# Redesigning a minibinder against inosine-5'-monophosphate dehydrogenase

The target is inosine-5'-monophosphate dehydrogenase from Picrophilus torridus.

Target sequence: MVLYAEDIMHRDNRVYDPDTDCLTASKIMSDERHGYIIIGKNGKPEGIITEWDLINKVLARNINPEGIKLKDIMSTNLISVSSKTPMDRIADIMAINGIRRLLVIENGKFLGVITSRDILRFFHDYVKDVVDIASKFGIR

Starting binder: MLSLFARPGSRSELRRFIQQFLDNAQRQADALRKILAASDDDDDDDRDDDRDDDREFFYERARQLRSLRRVLRQ

Predicted structure:
Amino acid sequence: MVLYAEDIMHRDNRVYDPDTDCLTASKIMSDERHGYIIIGKNGKPEGIITEWDLINKVLARNINPEGIKLKDIMSTNLISVSSKTPMDRIADIMAINGIRRLLVIENGKFLGVITSRDILRFFHDYVKDVVDIASKFGIR
Amino acid sequence: MLSLFARPGSRSELRRFIQQFLDNAQRQADALRKILAASDDDDDDDRDDDRDDDREFFYERARQLRSLRRVLRQ
Repeated sequence: MVLYAEDIMHRDNRVYDPDTDCLTASKIMSDERHGYIIIGKNGKPEGIITEWDLINKVLARNINPEGIKLKDIMSTNLISVSSKTPMDRIADIMAINGIRRLLVIENGKFLGVITSRDILRFFHDYVKDVVDIASKFGIR
Repeated sequence: MLSLFARPGSRSELRRFIQQFLDNAQRQADALRKILAASDDDDDDDRDDDRDDDREFFYERARQLRSLRRVLRQ
């Protein structure tokens, strides 16, 4: 059995307006308890910003977060996979590109986000299941 | 979820299926190890203590995986 992107993704396809200010973005991240937000128009992702971006590019620069927009600091190097991309391939893509998050896009539609934490969690469950089955059949 | 497809299998067929799942899990572990090694300095935007637990759980499961694969090769 193989896990695919559609099996592990967060099905949150929200995108936020690029003209959103960074204070509002920080409140969204806090309220949603997500360390990132996806930025774009008409449901199409154009960029991503993370908690670290807000710290590094705004707060550490002593910039008022109300005075700077997401489009001015967001990362536009978005990497995506299809819904049928296997989990081990997704992990390789993250490692090769040095990223912890990628988008799931199918037929031009933004479906959700996969994080490296999601992959770690599913790996843990996958190995646990295999070990449990092996124990049931006397393989230790 | 592991599905063994309720087939009347010999013990050797069951062992082969488990080996295939373990080989898949090992590829995932190899990729995850690279992610964990590459990401600790530059772009860590998660500051939750759960991340340290995730790393420890990963290494524990990777050890279990290696041990079980060794047993099945015999």

All structures here are computed, and every change in binding reflects a model's prediction for that variant's interface, not a measurement.

## N to H at position 24, I to V at 35, D to S at 46, R to N at 47

Q: How do these substitutions compare with the starting binder, the first parent?

A: Computed binding is about unchanged, and the parent stays. In the binder's first helix, the shorter V35 keeps target A91 and A95 but loses M94. In the central loop, S46 gives up salt bridges to target R101 and R117, which suggests these are dispensable here.

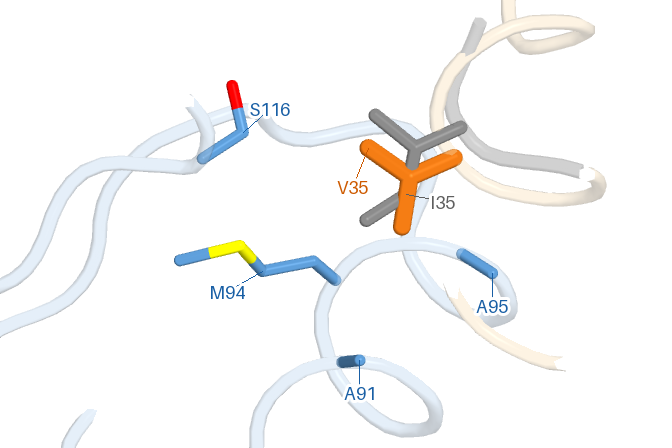
I to V at position 35 near target A91, M94 and A95, with the old side chain gray, the new orange and the target blue. The close-ups each come from a single predicted structure, whose polar contacts are dashed; the description keeps to bonds found in a majority of the models.

## L to W at position 4, A to R at 6, R to Q at 11, D to P at 42

Q: What happens when the N-terminal region and central loop change together?

A: The modelled interaction gets stronger, making this design the parent. W4 grazes target M1, and P42 grazes target W52. Q11 loses the arginine's hydrogen bond to the target F137 backbone, but binder F5 now lies against target I133 and F137, and binder R7 reaches F137. This added nonpolar contact may explain the gain.

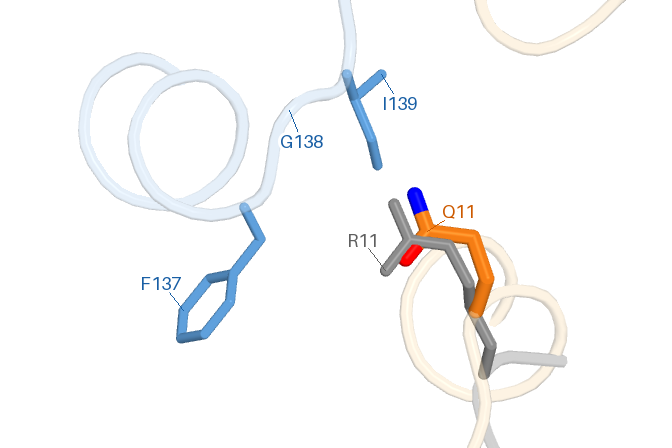
R to Q at position 11, beside target F137, G138 and I139.

## I to E at position 18, P to G at 42, D to Y at 46, F to Y at 57

Q: How does a more polar set of helix residues fare alongside loop changes?

A: Computed binding goes down sharply, and no reliable complex emerges. In the parent, I18 rests against target A134. A charge on that nonpolar surface is a plausible cause, though the other substitutions could contribute.

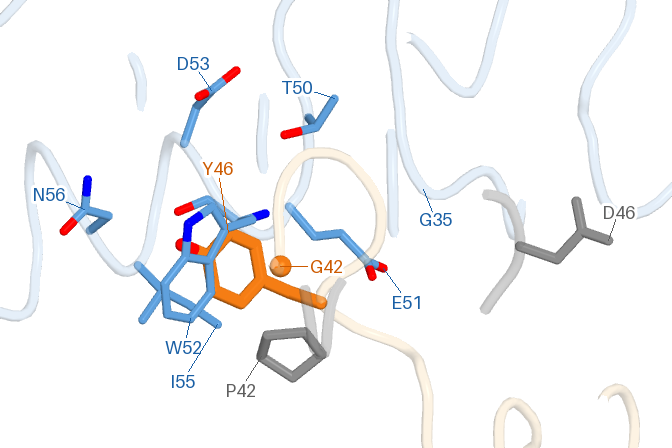
D to Y at position 46 and P to G at 42, overlaid on the parent's pose near target T50, W52 and D53.

## D to Y at position 44, L to K at 72

Q: What follows from removing a loop charge and adding one to the second helix?

A: This design is expected to be a much weaker binder, and its placement is uncertain. The parent's D44 only brushes target R100 and R101, while L72 lies against target I139. Lysine may suit that hydrophobic neighbor poorly.

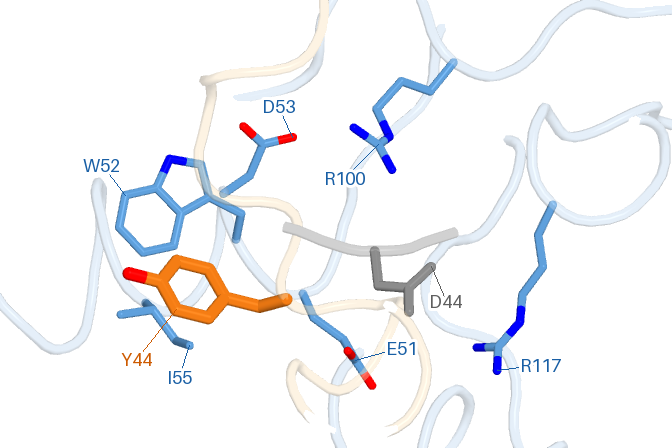
D to Y at position 44, overlaid on the parent's pose near target W52, R100 and R117.

## F to Y at position 5, R to L at 27, K to W at 34, D to Y at 46

Q: What if charged residues give way to leucine and aromatics, and F5 gains a hydroxyl?

A: The combination is computed to be very unfavorable, with no trustworthy binding arrangement. L27 cannot form the parent's salt bridge to target D88, and Y5 adds polarity where phenylalanine meets target I133 and F137. Either might matter.

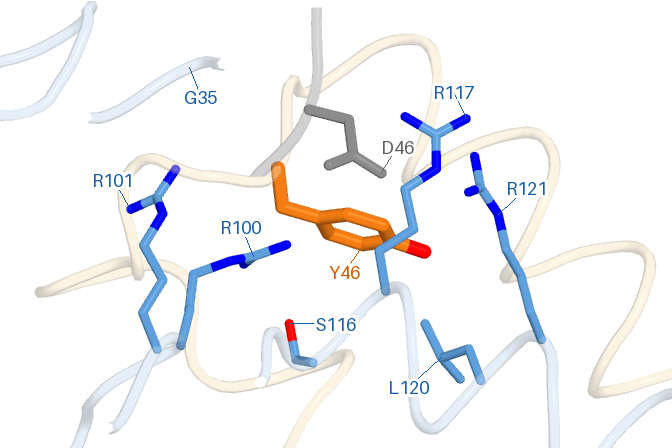
D to Y at position 46, overlaid on the parent's pose near target R100, R101 and R117.

## L to A at position 14, F to I at 57

Q: What does a smaller side chain in each helix do?

A: Computed binding goes up greatly, and this becomes the parent. A14 keeps target F137 while releasing I139, and I57 settles against target H124, which phenylalanine only skimmed. Binder M1 gains target F122 and Y126, and binder L2 makes a backbone hydrogen bond with target D129. Less bulk may let the binder seat better.

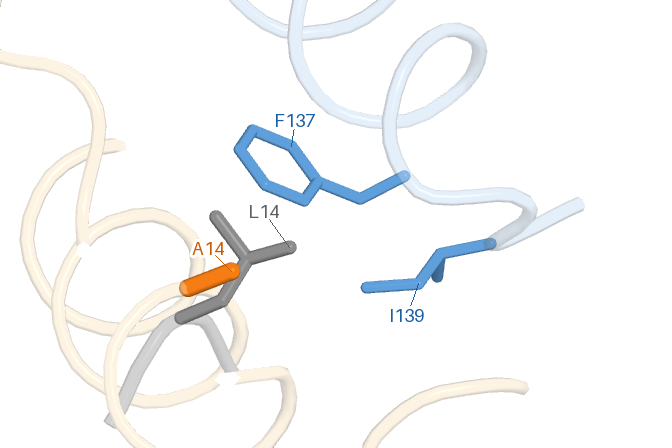
L to A at position 14, beside target F137 and I139.

## N to I at position 24, I to K at 35, P to F at 42, D to S at 44

Q: Which way does reshuffling polarity along the first helix and loop move the prediction?

A: The modelled interaction gets much weaker. I24 loses hydrogen bonds to target Y126 and the M1 backbone, and F42 leaves target W52. K35 puts a positive charge near target R100 just as S44 gives up a salt bridge to it, probably an electrostatic penalty.

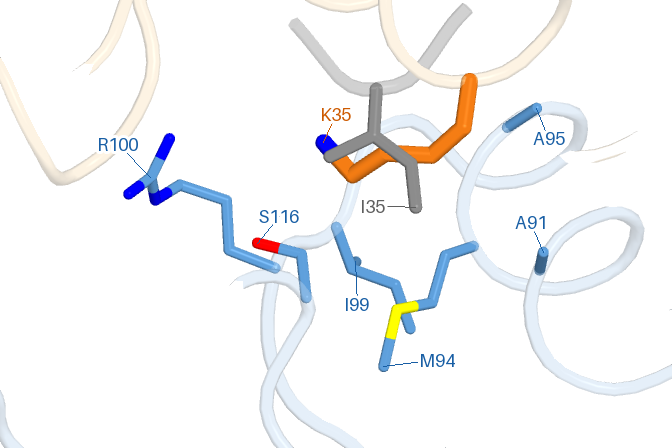
I to K at position 35, among target M94, A95 and R100.

## L to F at position 32, D to E at 45

Q: How do larger side chains of similar chemistry behave?

A: Computed binding goes down. F32 keeps target I119 and L120 and reaches S116, but loses F123. E45 trades a salt bridge with target R101 for a position near the like-charged D53. Side-chain length apparently matters even when charge is preserved.

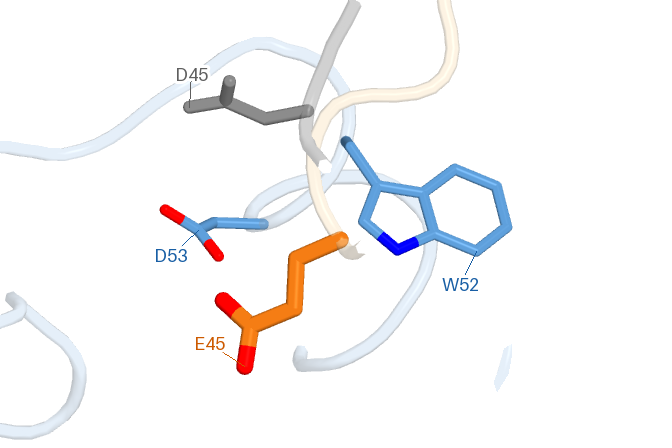
D to E at position 45 near target W52 and D53, with the old binder overlaid on the new pose.

## Q to I at position 28, D to M at 46

Q: What comes of making these polar positions hydrophobic?

A: Predicted binding holds roughly level, so the parent stays. I28 retains target M87 and F123 and adds D88. M46 loses salt bridges to target R100 and R101 but lies along R100 and R117, so nonpolar contact may compensate.

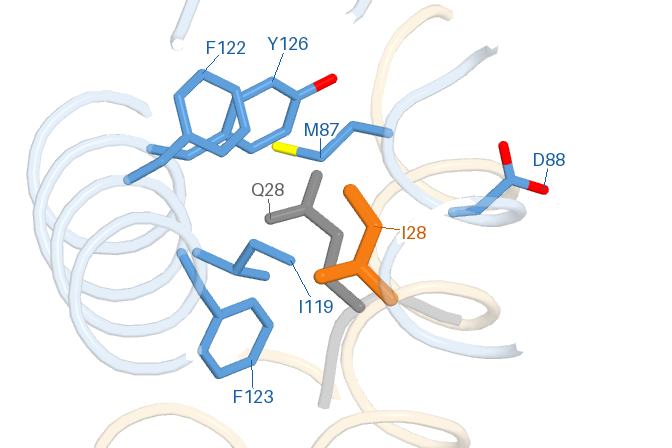
Q to I at position 28, near target M87, D88 and F123.

## A to N at position 31, V to W at 71

Q: What is the effect of enlarging a small residue in each helix?

A: A much weaker binder is expected. N31 adds a hydrogen bond to target D92, and W71 moves from target R140 to I139. Meanwhile, binder L2 and F5 lose target I133. The added bulk may disturb the fit, though the local contacts do not explain so large a drop.

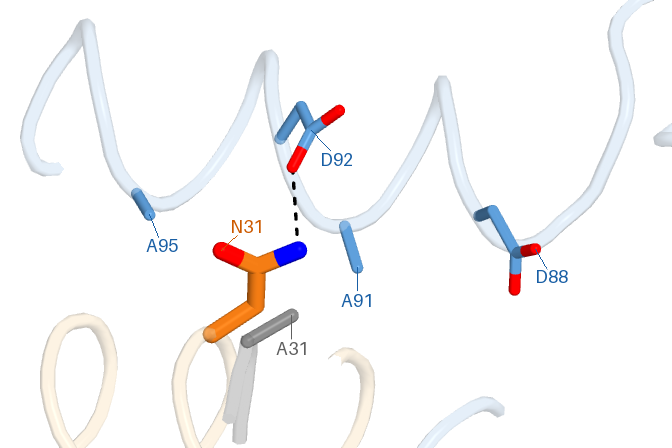
A to N at position 31, near target A91 and D92.

## D to Y at position 46, F to I at 58

Q: What if the loop gains a ring and the second helix loses one?

A: Computed binding falls steeply. Y46 touches target R100 without the aspartate's salt bridges, and I58 keeps target L120 but loses F123. Since methionine and serine at 46 appear in neutral designs, the lost bridges seem an insufficient explanation. Every design with Y46 fares badly, but none isolates it.

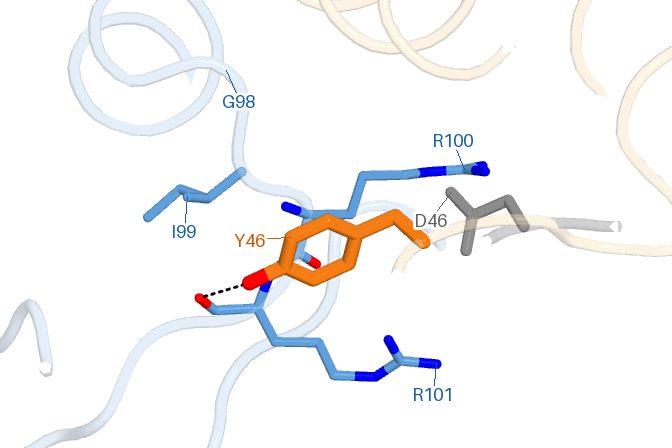
D to Y at position 46 near target R100 and R101, with the old binder overlaid on the new pose.

## Q to E at position 28, A to S at 31, D to K at 45, R to A at 61

Q: How does the binder respond to redistributed charges?

A: These substitutions are computed to be unfavorable. The binder shifts, and although S31 hydrogen-bonds to target D92, K45 loses the salt bridge to target R101. A61 keeps target F123 and H124 but gives up V127, K128 and the hydrogen bond to H124. The losses apparently outweigh the gain.

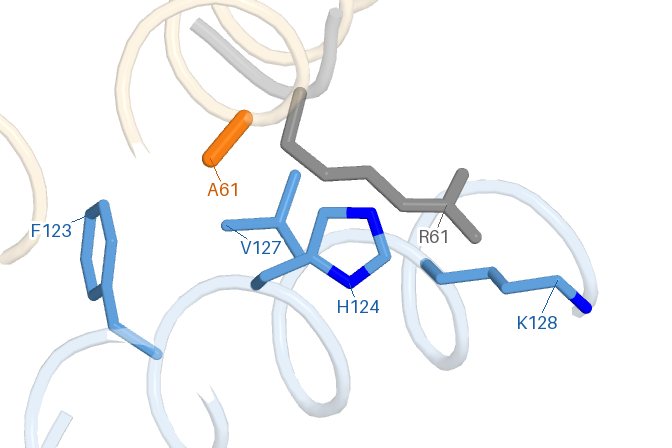
R to A at position 61, beside target F123, H124, V127 and K128.

## L to F at position 2, R to F at 7

Q: What do extra aromatic rings near the N-terminus bring?

A: The modelled interaction gets weaker. F2 gains target V130 but loses Y126 and the backbone hydrogen bond with D129. F7 finds no lasting partner, whereas arginine lay against target F137. Hydrophobicity alone seems insufficient here.

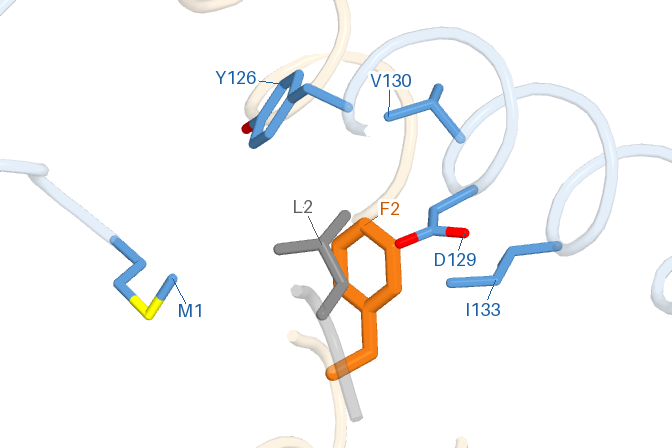
L to F at position 2, near target Y126, D129, V130 and I133.

## R to E at position 15, D to E at 54

Q: What does a glutamate in each helix do?

A: Computed binding goes down by a wide margin. Yet E54 keeps the salt bridge to target R117 and the contact with L120, and E15 rests against target I139. Binder L68 loses I139, but the contacts offer no clear reason for a decline this large.

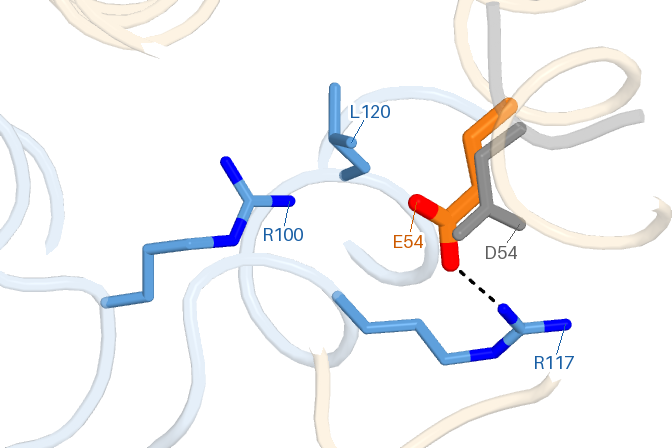
D to E at position 54, near target R117 and L120.

## Q to S at position 11, D to G at 46, R to F at 61, V to T at 71

Q: How do changes spread across both helices and the loop add up?

A: The design is expected to bind far more weakly, and the model cannot place it reliably. F61 cannot make arginine's side-chain hydrogen bond to target H124, G46 cannot form salt bridges, and S11 may be too short to reach the target F137 backbone. Their effects cannot be separated.

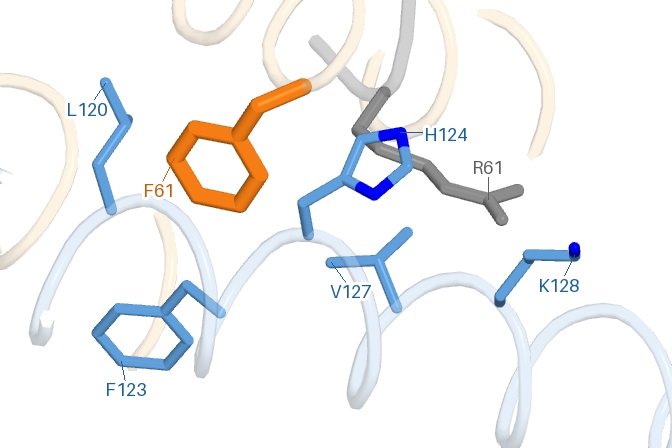
R to F at position 61, beside target F123, H124 and V127.

## M to V at position 1, P to V at 8, Q to N at 28, V to I at 71

Q: What results from branched side chains near the ends and a shorter amide at 28?

A: The set is computed to be unfavorable. V8 and I71 keep their partners, but V1 loses target L3, F122 and the backbone hydrogen bond with D129. N28 gains a hydrogen bond to the target D88 backbone while leaving F123. Reduced contact with the target's aromatic rings may be responsible.

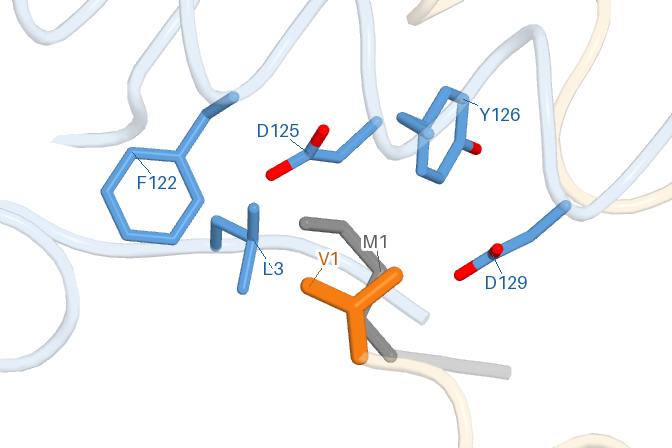
M to V at position 1, near target L3, F122, Y126 and D129.

## M to H at position 1, R to K at 15, A to M at 38, R to T at 61

Q: What if arginines are replaced while methionine leaves the N-terminus and enters the loop?

A: Computed binding goes up, and this design becomes the parent. The binder shifts: H1 disengages, while binder W4 takes over target L3 and F122. K15 lies against target I139. M38 spreads over target G98, I99 and R100, with a backbone hydrogen bond to R100. T61 keeps target F123, V127 and the hydrogen bond to H124, so arginine's length appears unnecessary. No single substitution can be credited.

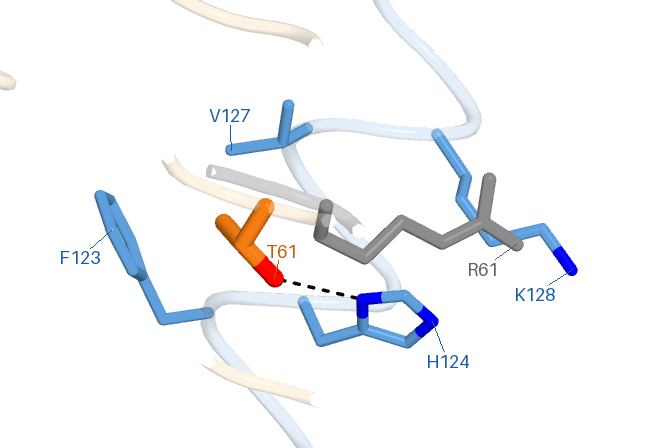
R to T at position 61, beside target F123, H124 and V127.

## Q to Y at position 11, R to I at 27, I to E at 35, I to V at 57

Q: How does the parent take these substitutions within its helices?

A: The modelled interaction weakens. Y11 loses the hydrogen bond to the target F137 backbone, and I27 loses salt bridges to target D88 and D92. V57 keeps its partners, while E35 leaves target A91. Both charges tried at 35 occur in weaker designs, consistent with a preference for a nonpolar residue.

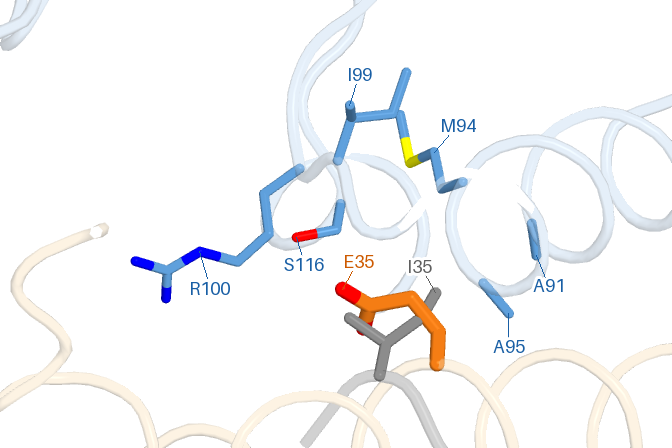
I to E at position 35, among target A91, M94 and A95.

## The final design and the target's preferences

The best design combines the substitutions at positions 4, 6, 11 and 42, at 14 and 57, and at 1, 15, 38 and 61. It is expected to be a much stronger binder than the start, with a confidently modelled interface.

Final binder: HLSWFRRPGSQSEAKRFIQQFLDNAQRQADALRKILAMSDDPDDDDRDDDRDDDREIFYETARQLRSLRRVLRQ

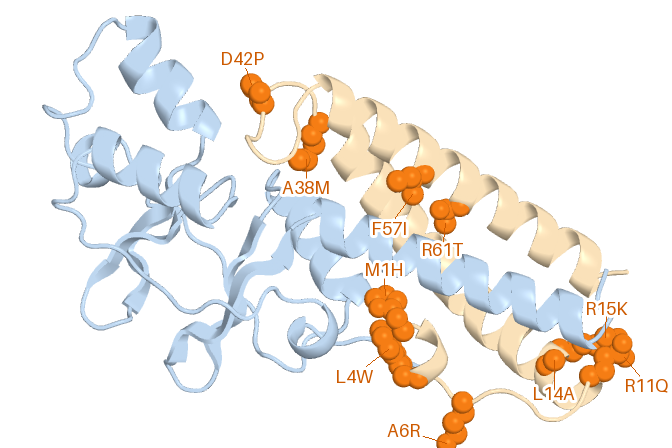
The final complex, with the target pale blue, the binder pale orange and side chains that differ from the start as orange spheres.

The predictions favor hydrophobic coverage of the target's helical surface from I119 to F137. Binder F5, I18, F21, L32, F58, L65 and L68 supply much of it, with compact A14 and I57 facing target F137 and H124. Nearby, binder I35 covers target A91, M94 and A95, M38 covers target G98 to R100, and W4 meets target L3 and F122.

Around this core, the models favor matched polar partners: binder R27 for target D88 and D92, binder D50 and D54 for target R117, and hydrogen bonds from binder Q11 to the target F137 backbone and from binder T61 to target H124.

Because substitutions come in groups, the cautions are inferences. The predictions disfavor designs with charges at binder positions 18, 35 or 72, added bulk at 31, 32 or 71, tyrosine at 46, or longer acidic side chains at 45 or 54.